# Substitutions in a minibinder against a DUF1905 domain-containing protein

Target, DUF1905 domain-containing protein: MPDALYTFTAPLLRFAEKGEKTGWTYIVLPLAVTEALKPGRKTSFRVKGLLDAHPISQVALIPMGQQDDPDENWNGAFIMAINAGMRKAIGKEAGATLTVSLAVDDSPLVNSGDLMTCLADDPTALAFFESLTPGHQRYYSRWIDDAKTIETKTKRIAQAVQGFTMGLGYPEMIRYFKSRKG

Starting binder: MNEEDEKIEYLFLLANFSEEMLVSFLRFLGKKMGIGENEIEEAAKRFEKLSFFEKIKVLIRMIKYLEERAESQ

The predicted pose of the binder on its target:
């Protein structure tokens, strides 16, 4: 098998300071697993695989380093953020245990095809989009392709194209369209 | 890794966070760095005033600090 999956279980952990509504949820990857995935790697890299039965791809591991953690929850050098969409898909929240199967994901990053199709018809918006760094370009593409319905995806594309025509960066665009929602 | 690859890694670092969650992540990283709670709160107030891209740069610097500490151990 050319892409071996490394399987482990991990508790789903939550971090939130007192009074924070949002917080965030994560798992700690065992050192043995990340050393098998990328021996000696100390910086972020991407993985694919399964959270229980839910497929994931192009998920970045966040490097945290090994530390002397008195809480004993820290048994590795990397964590993975588990967002609300992932938690909904697996039907689990903090306190539960996940079965995780991972391989390195070296697949190239591409912009959203639907966005690029719409930009091809709008030279002003295309020029602005092309002036953005690749990372900023990918952020818009991810936001658009994360839409769960065709209606929402179409709306996000329209908002992005209008924002590009107006020269708005991502945060400015989001504030602009929220203010018009009234 | 070249400049474009680093910027793509910024995107994947943030793929699972809303903008509101970025300050929560700053607090998490500050705690892991051993920064006192009062200093984290002051940093969080300044952080919330930053542009989106400035916030990204701060978080990446904090992650790189933790990486460098791990490499020295």
């Amino acid at each position: 098998m050319p892409d071996a999956l490394y399987t482990f279980t991990a508790p789903l952990l939550r971090f939130a300071e007192k009074g924070e509504k949002t917080g965030w949820t994560y798992i700690v990857l065992p050192l043995a697993v990340t050393e098998a995935l990328k021996p000696g790697r100390k910086t972020s890299f991407r993985v694919k695989g399964l959270l229980d039965a839910h497929p994931i791809s192009q998920v970045a591991l966040i490097p945290m380093g090994q530390q002397d953690d008195p809480d004993e929850n820290w048994n590795g050098a990397f964590i993975m953020a588990i967002n609300a969409g992932m938690r909904k898909a697996i039907g689990k929240e903090a306190g539960a245990t996940l079965t995780v199967s991972l391989a390195v994901d070296d697949s190239p990053l591409v912009n959203s095809g639907d966005l690029m199709t719409c930009l091809a018809d709008d030279p002003t918006a295309l020029a602005f989009f092309e002036s953005l760094t690749p990372g900023h370009q990918r952020y818009y593409s991810r936001w658009i392709d994360d839409a769960k319905t065709i209606e929402t995806k179409t709306k996000r594309i329209a908002q992005a194209v209008q924002g590009f025509t107006m020269g708005l960066g991502y945060p400015e665009m989001i504030r602009y369209f929220k203010s018009r929602k009234g | 890794m070249n400049e474009e690859d680093e910027k793509i890694e910024y995107l994947f670092l943030l793929a699972n966070f809303s903008e509101e969650m970025l300050v929560s992540f700053l607090r998490f990283l500050g705690k892991k760095m051993g920064i006192g709670e009062n200093e984290i709160e002051e940093a969080a107030k300044r952080f919330e005033k930053l542009s989106f891209f400035e916030k990204i740069k701060v978080l990446i610097r904090m992650i790189k600090y933790l990486e460098e500490r791990a490499e020295s151990q």

All structures and effects on binding described here were computed rather than measured.

## 1. E20Y

Binder E20, in helix 2, had no steady target contact. The E20Y variant was predicted to bind more weakly than the starting design. It could not be placed reliably, so contacts offered no explanation.

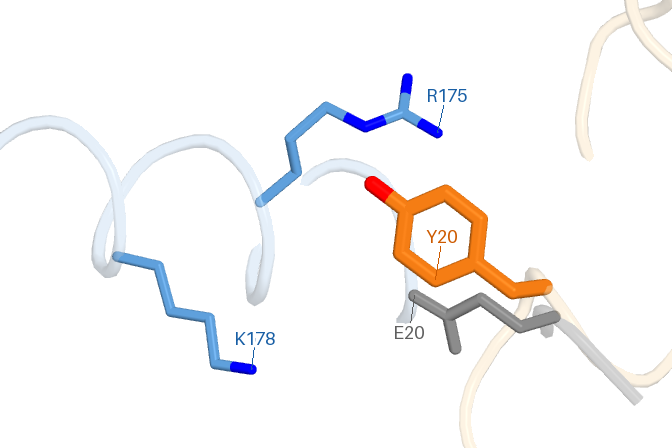
E20Y with target R175 and K178, showing the old side chain in gray, the new in orange and target residues in blue. The close-ups each come from a single predicted structure, whose polar contacts are dashed; the text goes by what most predictions agree on, which may be fewer bonds.

## 2. K7E, L13F

In helix 1, K7 had no steady partner and L13 lay against target I62. The variant was predicted to far outperform the starting design and was carried forward. F13 reached target A60, I62, I79 and A81 in a shifted pose, while E7 remained unengaged. The ring probably filled this hydrophobic patch better, although neither substitution was tested alone.

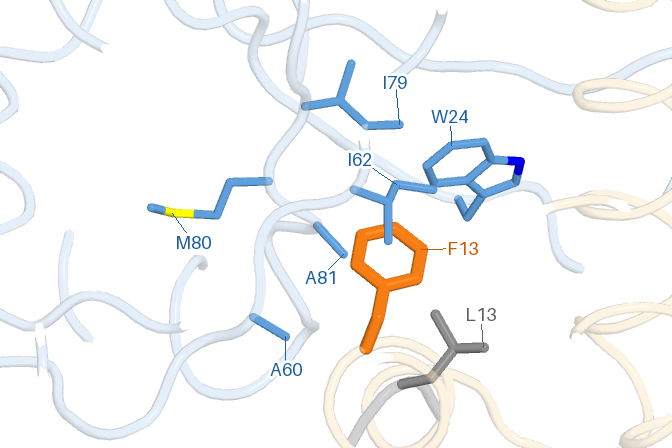
L13F with target A60, I62, I79 and A81, the old binder superimposed on the new pose.

## 3. E7D, F13I

These substitutions shortened the unengaged E7 and removed the ring covering target A60, I62, I79 and A81. Modelled performance was far worse than that of the best design so far. No reliable pose emerged; the smaller, branched isoleucine may have covered the patch poorly.

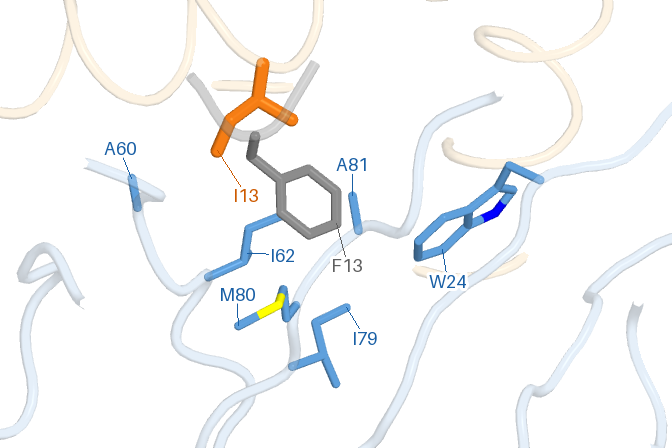
F13I with target A60, I62, I79 and A81.

## 4. F25M

F25, in helix 2, rested on target W24 and I62. F25M was expected to weaken binding. Methionine kept only the W24 contact and the pose shifted, suggesting that a rigid ring bridged these hydrophobic residues better than a flexible chain.

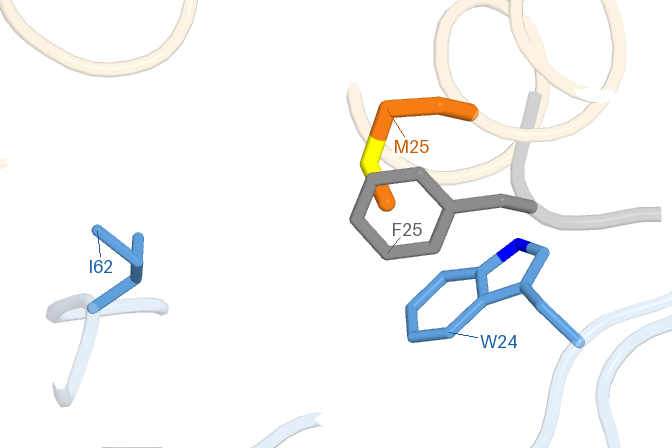
F25M with target W24 and I62.

## 5. F13W, R69M

F13 occupied the hydrophobic patch, and R69 in helix 4 hydrogen-bonded to target Q67. The prediction was greatly reduced binding, with no dependable pose. Tryptophan may have been too bulky here, though losing the hydrogen bond could also have mattered.

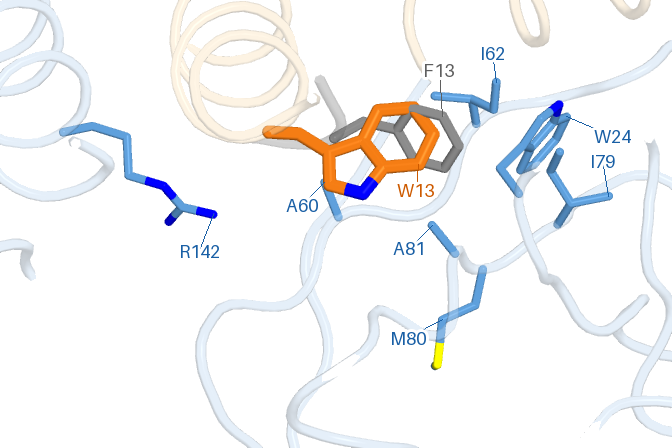
F13W superimposed on the earlier pose, with target A60, I62, I79 and A81.

## 6. F13I, F17W, F53Y, R69Y

Besides F13, this variant replaced loop residue F17, which touched target W24; F53, which touched target Y170 and I174; and R69, which bonded to target Q67. The calculation placed it far below the best design so far. Its pose was uncertain and no cause was isolated, but the result again fitted a preference for F13.

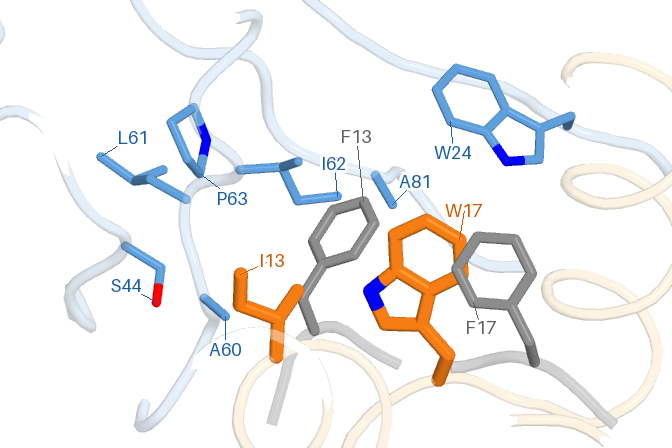
F13I and F17W with target W24, A60, I62 and A81.

## 7. E4F, F25L, R27H, F28I

Binder E4 hydrogen-bonded to target H136, and R27 formed a salt bridge with target E20. F25 and F28 together covered target F15, W24, Y26, I62, M64 and I79. This variant was predicted to bind far more weakly and could not be positioned reliably. Losing two interface rings and two charged partners at once probably removed too much complementarity.

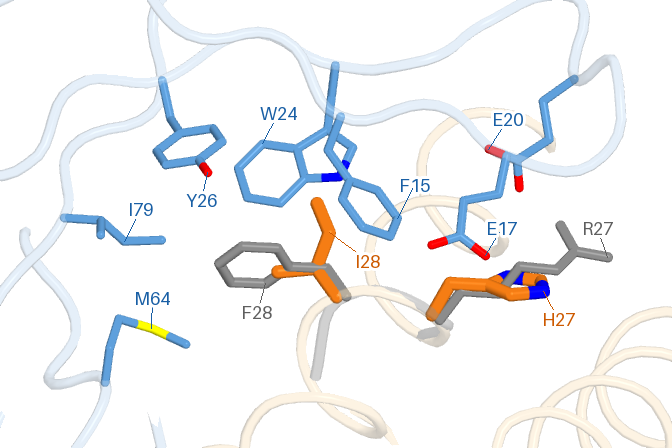
F28I and R27H superimposed on the earlier pose, with target F15, E17, E20, W24 and Y26.

## 8. E4L

Here E4, which both touched and hydrogen-bonded to target H136, was replaced alone. The variant was computed to underperform the best design so far by a wide margin. Leucine only grazed target P134 and the pose moved, suggesting that the polar contact had helped anchor the start of helix 1.

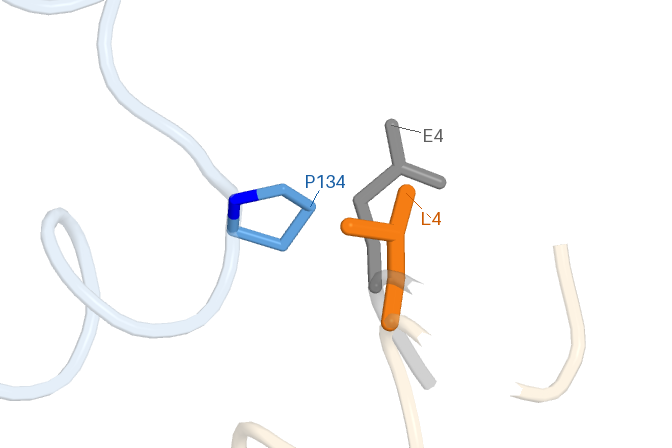
E4L with target P134, the old binder superimposed on the new pose.

## 9. S24F

Binder S24, in helix 2, hydrogen-bonded to target E20. The S24F form performed far worse in the model. Its ring merely brushed target F15, E20, T22 and W24, apparently giving up a hydrogen bond for little packing.

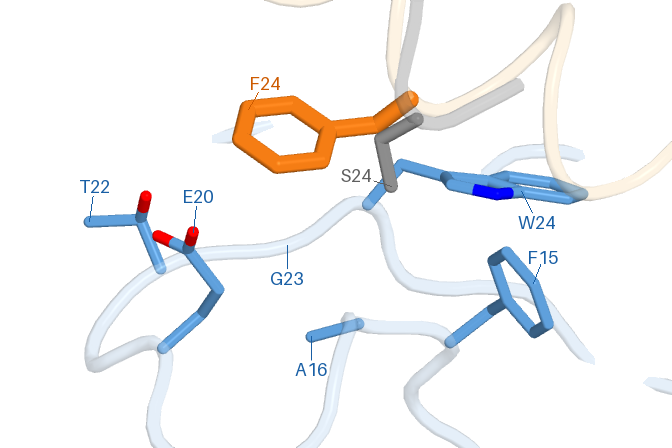
S24F with target F15, E20, T22 and W24.

## 10. L11D

L11, in helix 1, lay against target Y139. L11D was predicted to strengthen binding greatly and was retained. In a shifted pose, aspartate formed salt bridges with target R46, R138 and R142. A carboxylate likely suited this arginine cluster, whose positive charge leucine could not offset.

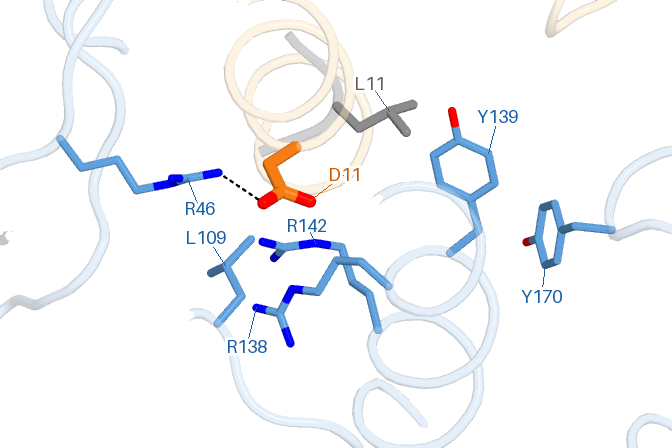
L11D with target R46, R138, Y139 and R142.

## 11. D5E, F53S

D5 had no steady partner, while F53 in helix 4 now touched target Y170 and P171. Predicted binding was essentially unchanged, and the pair was not kept. The longer E5 hydrogen-bonded to target T43 and made a backbone hydrogen bond with target S44, whereas S53 lost contact. Gain and loss may have cancelled.

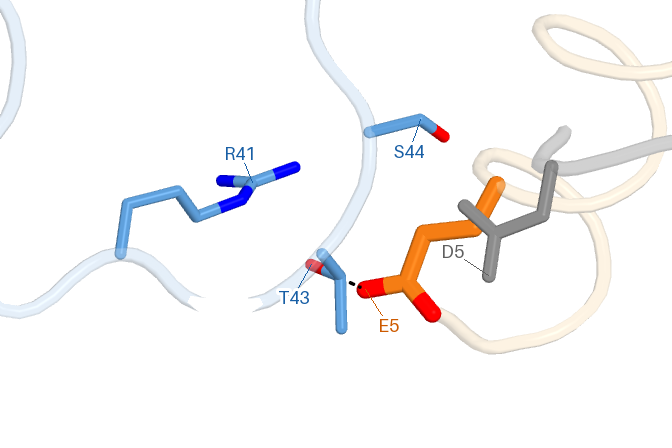
D5E with target R41, T43 and S44.

## 12. F28Y

F28, in helix 2, sat among target F15, W24, Y26, M64 and I79. The calculation put F28Y about level with the best design so far, so F28 stayed. Tyrosine exchanged target Y26 and I79 for W74 and kept the rest, suggesting that the site tolerated either ring.

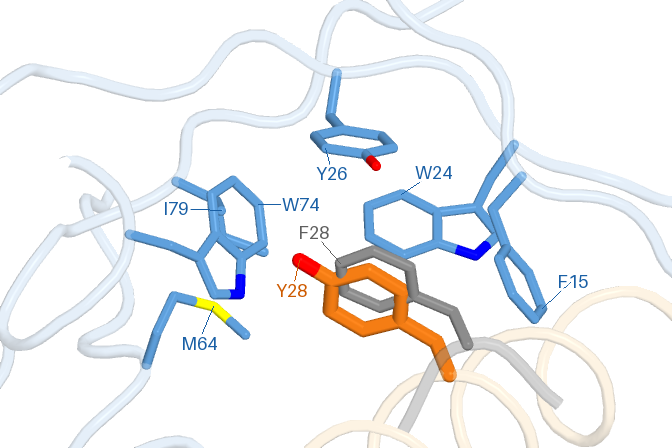
F28Y with target F15, W24, Y26, M64, W74 and I79.

## 13. D5E, F12W, R69F, E71R

D5 was unengaged, and F12 by now rested on target A60, I62 and A81. In helix 4, R69 grazed target Q66 and Q67, and E71 touched target K42. The variant was predicted to bind more strongly, and all four substitutions were carried forward.

W12 extended the packing to target I79. E5 formed a salt bridge with target R41 and hydrogen bonds with T43 and S44. F69 had no steady contact and R71 only skimmed target K42, so the helix 1 substitutions were the likelier contributors, although none was isolated.

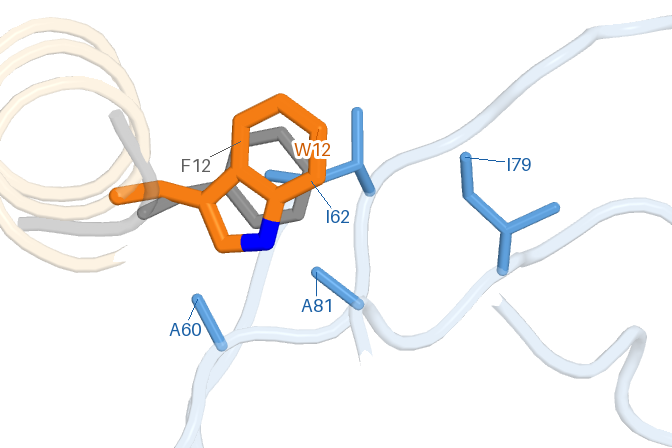
F12W with target A60, I62, I79 and A81.

## 14. A15Q, E37S

Binder A15 touched target R142, and E37 in helix 3 paired with target K18. The variant was modelled as underperforming the best design so far. Q15 still touched R142, but the salt bridge disappeared, as did D11's packing against target Y139. The lost charge pair was a plausible cause, though the larger glutamine may have contributed.

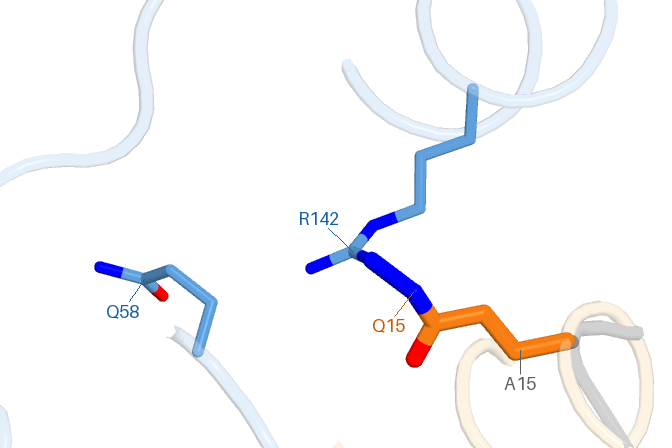
A15Q with target Q58 and R142.

## 15. E5W, V23N

E5 engaged target R41, T43 and S44, whereas V23 in helix 2 scarcely reached target E20. Predicted performance was far worse. The pose shifted, W5 kept only packing against T43, and N23 had no steady partner. Loss of the glutamate's salt bridge and hydrogen bonds was the likelier reason.

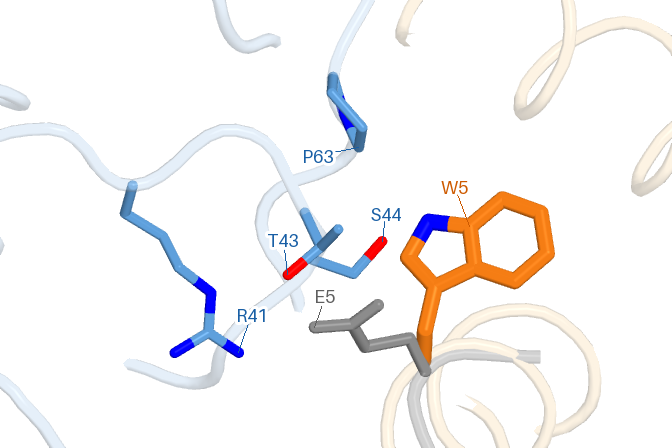
E5W with target R41, T43 and S44.

## 16. L14M, F25D

L14, in helix 1, lay against target Y139 and Y170, and F25 against target W24. The pair was expected to weaken binding sharply, and no trustworthy pose resulted. Placing a charge against the tryptophan was probably costly, but methionine's share could not be separated.

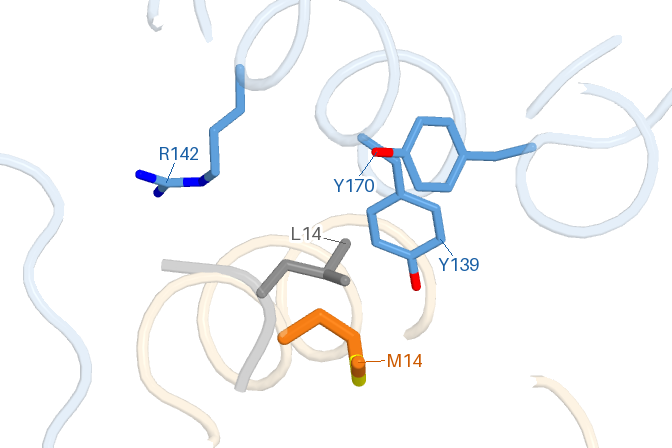
L14M superimposed on the earlier pose, with target Y139, R142 and Y170.

## 17. L14D, E20T, V23Y, K31N

Binder L14 touched target Y139 and Y170, binder E20 touched target T22, and V23 grazed target E20. K31 lay on target F15 and paired with target E17. The calculation placed the variant far below the best design so far, without a reliable pose. Losing leucine's packing and lysine's salt bridge could both have contributed.

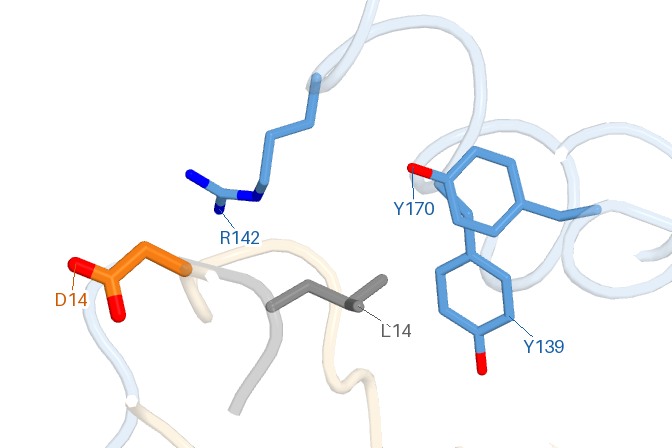
L14D superimposed on the earlier pose, with target Y139, R142 and Y170.

## Final design and target preferences

Variant 13 was the best overall, with far better predicted binding than the start. It carried D5E, K7E, L11D, F12W, L13F, R69F and E71R.

Final binder: MNEEEEEIEYDWFLANFSEEMLVSFLRFLGKKMGIGENEIEEAAKRFEKLSFFEKIKVLIRMIKYLEEFARSQ

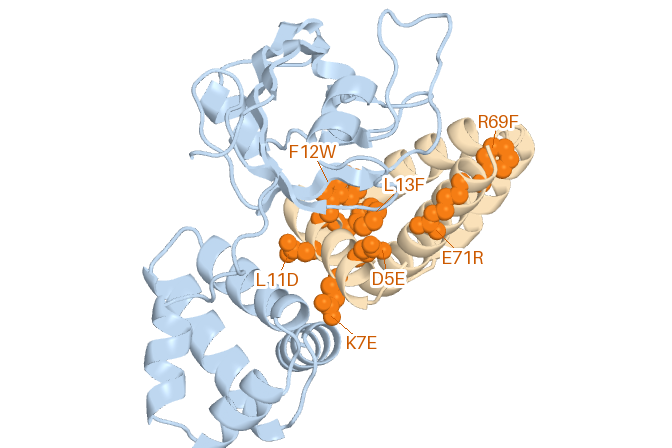
The final complex, with the target in pale blue, the binder in pale orange and side chains differing from the start as orange spheres.

The predictions favored aromatic side chains against the target's hydrophobic strands. Binder W12 covered target A60, I62, I79 and A81, while F25 and F28 met target W24, with tyrosine tolerated at position 28. Variants with phenylalanine at position 13 also fared best, although F13 had no steady contact in the final model. Nonpolar L14 and F53 lay against the target's helical surface around Y170.

Around this core, the predictions favored complementary charges and hydrogen bonds, most clearly aspartate at binder position 11 against target R46, R138 and R142, and serine at 24 against target E20. Glutamate was preferred to leucine at 4, though its contact did not persist in the final model. Evidence from combined substitutions supported binder E5, R27, K31 and E37 opposite target R41, E20, E17 and K18, respectively.

The predictions argued against replacing the polar residues at binder positions 4, 5 and 24 with large hydrophobic ones, removing the ring at 25, or placing aspartate at 14 or 25, where the target presented aromatic surfaces.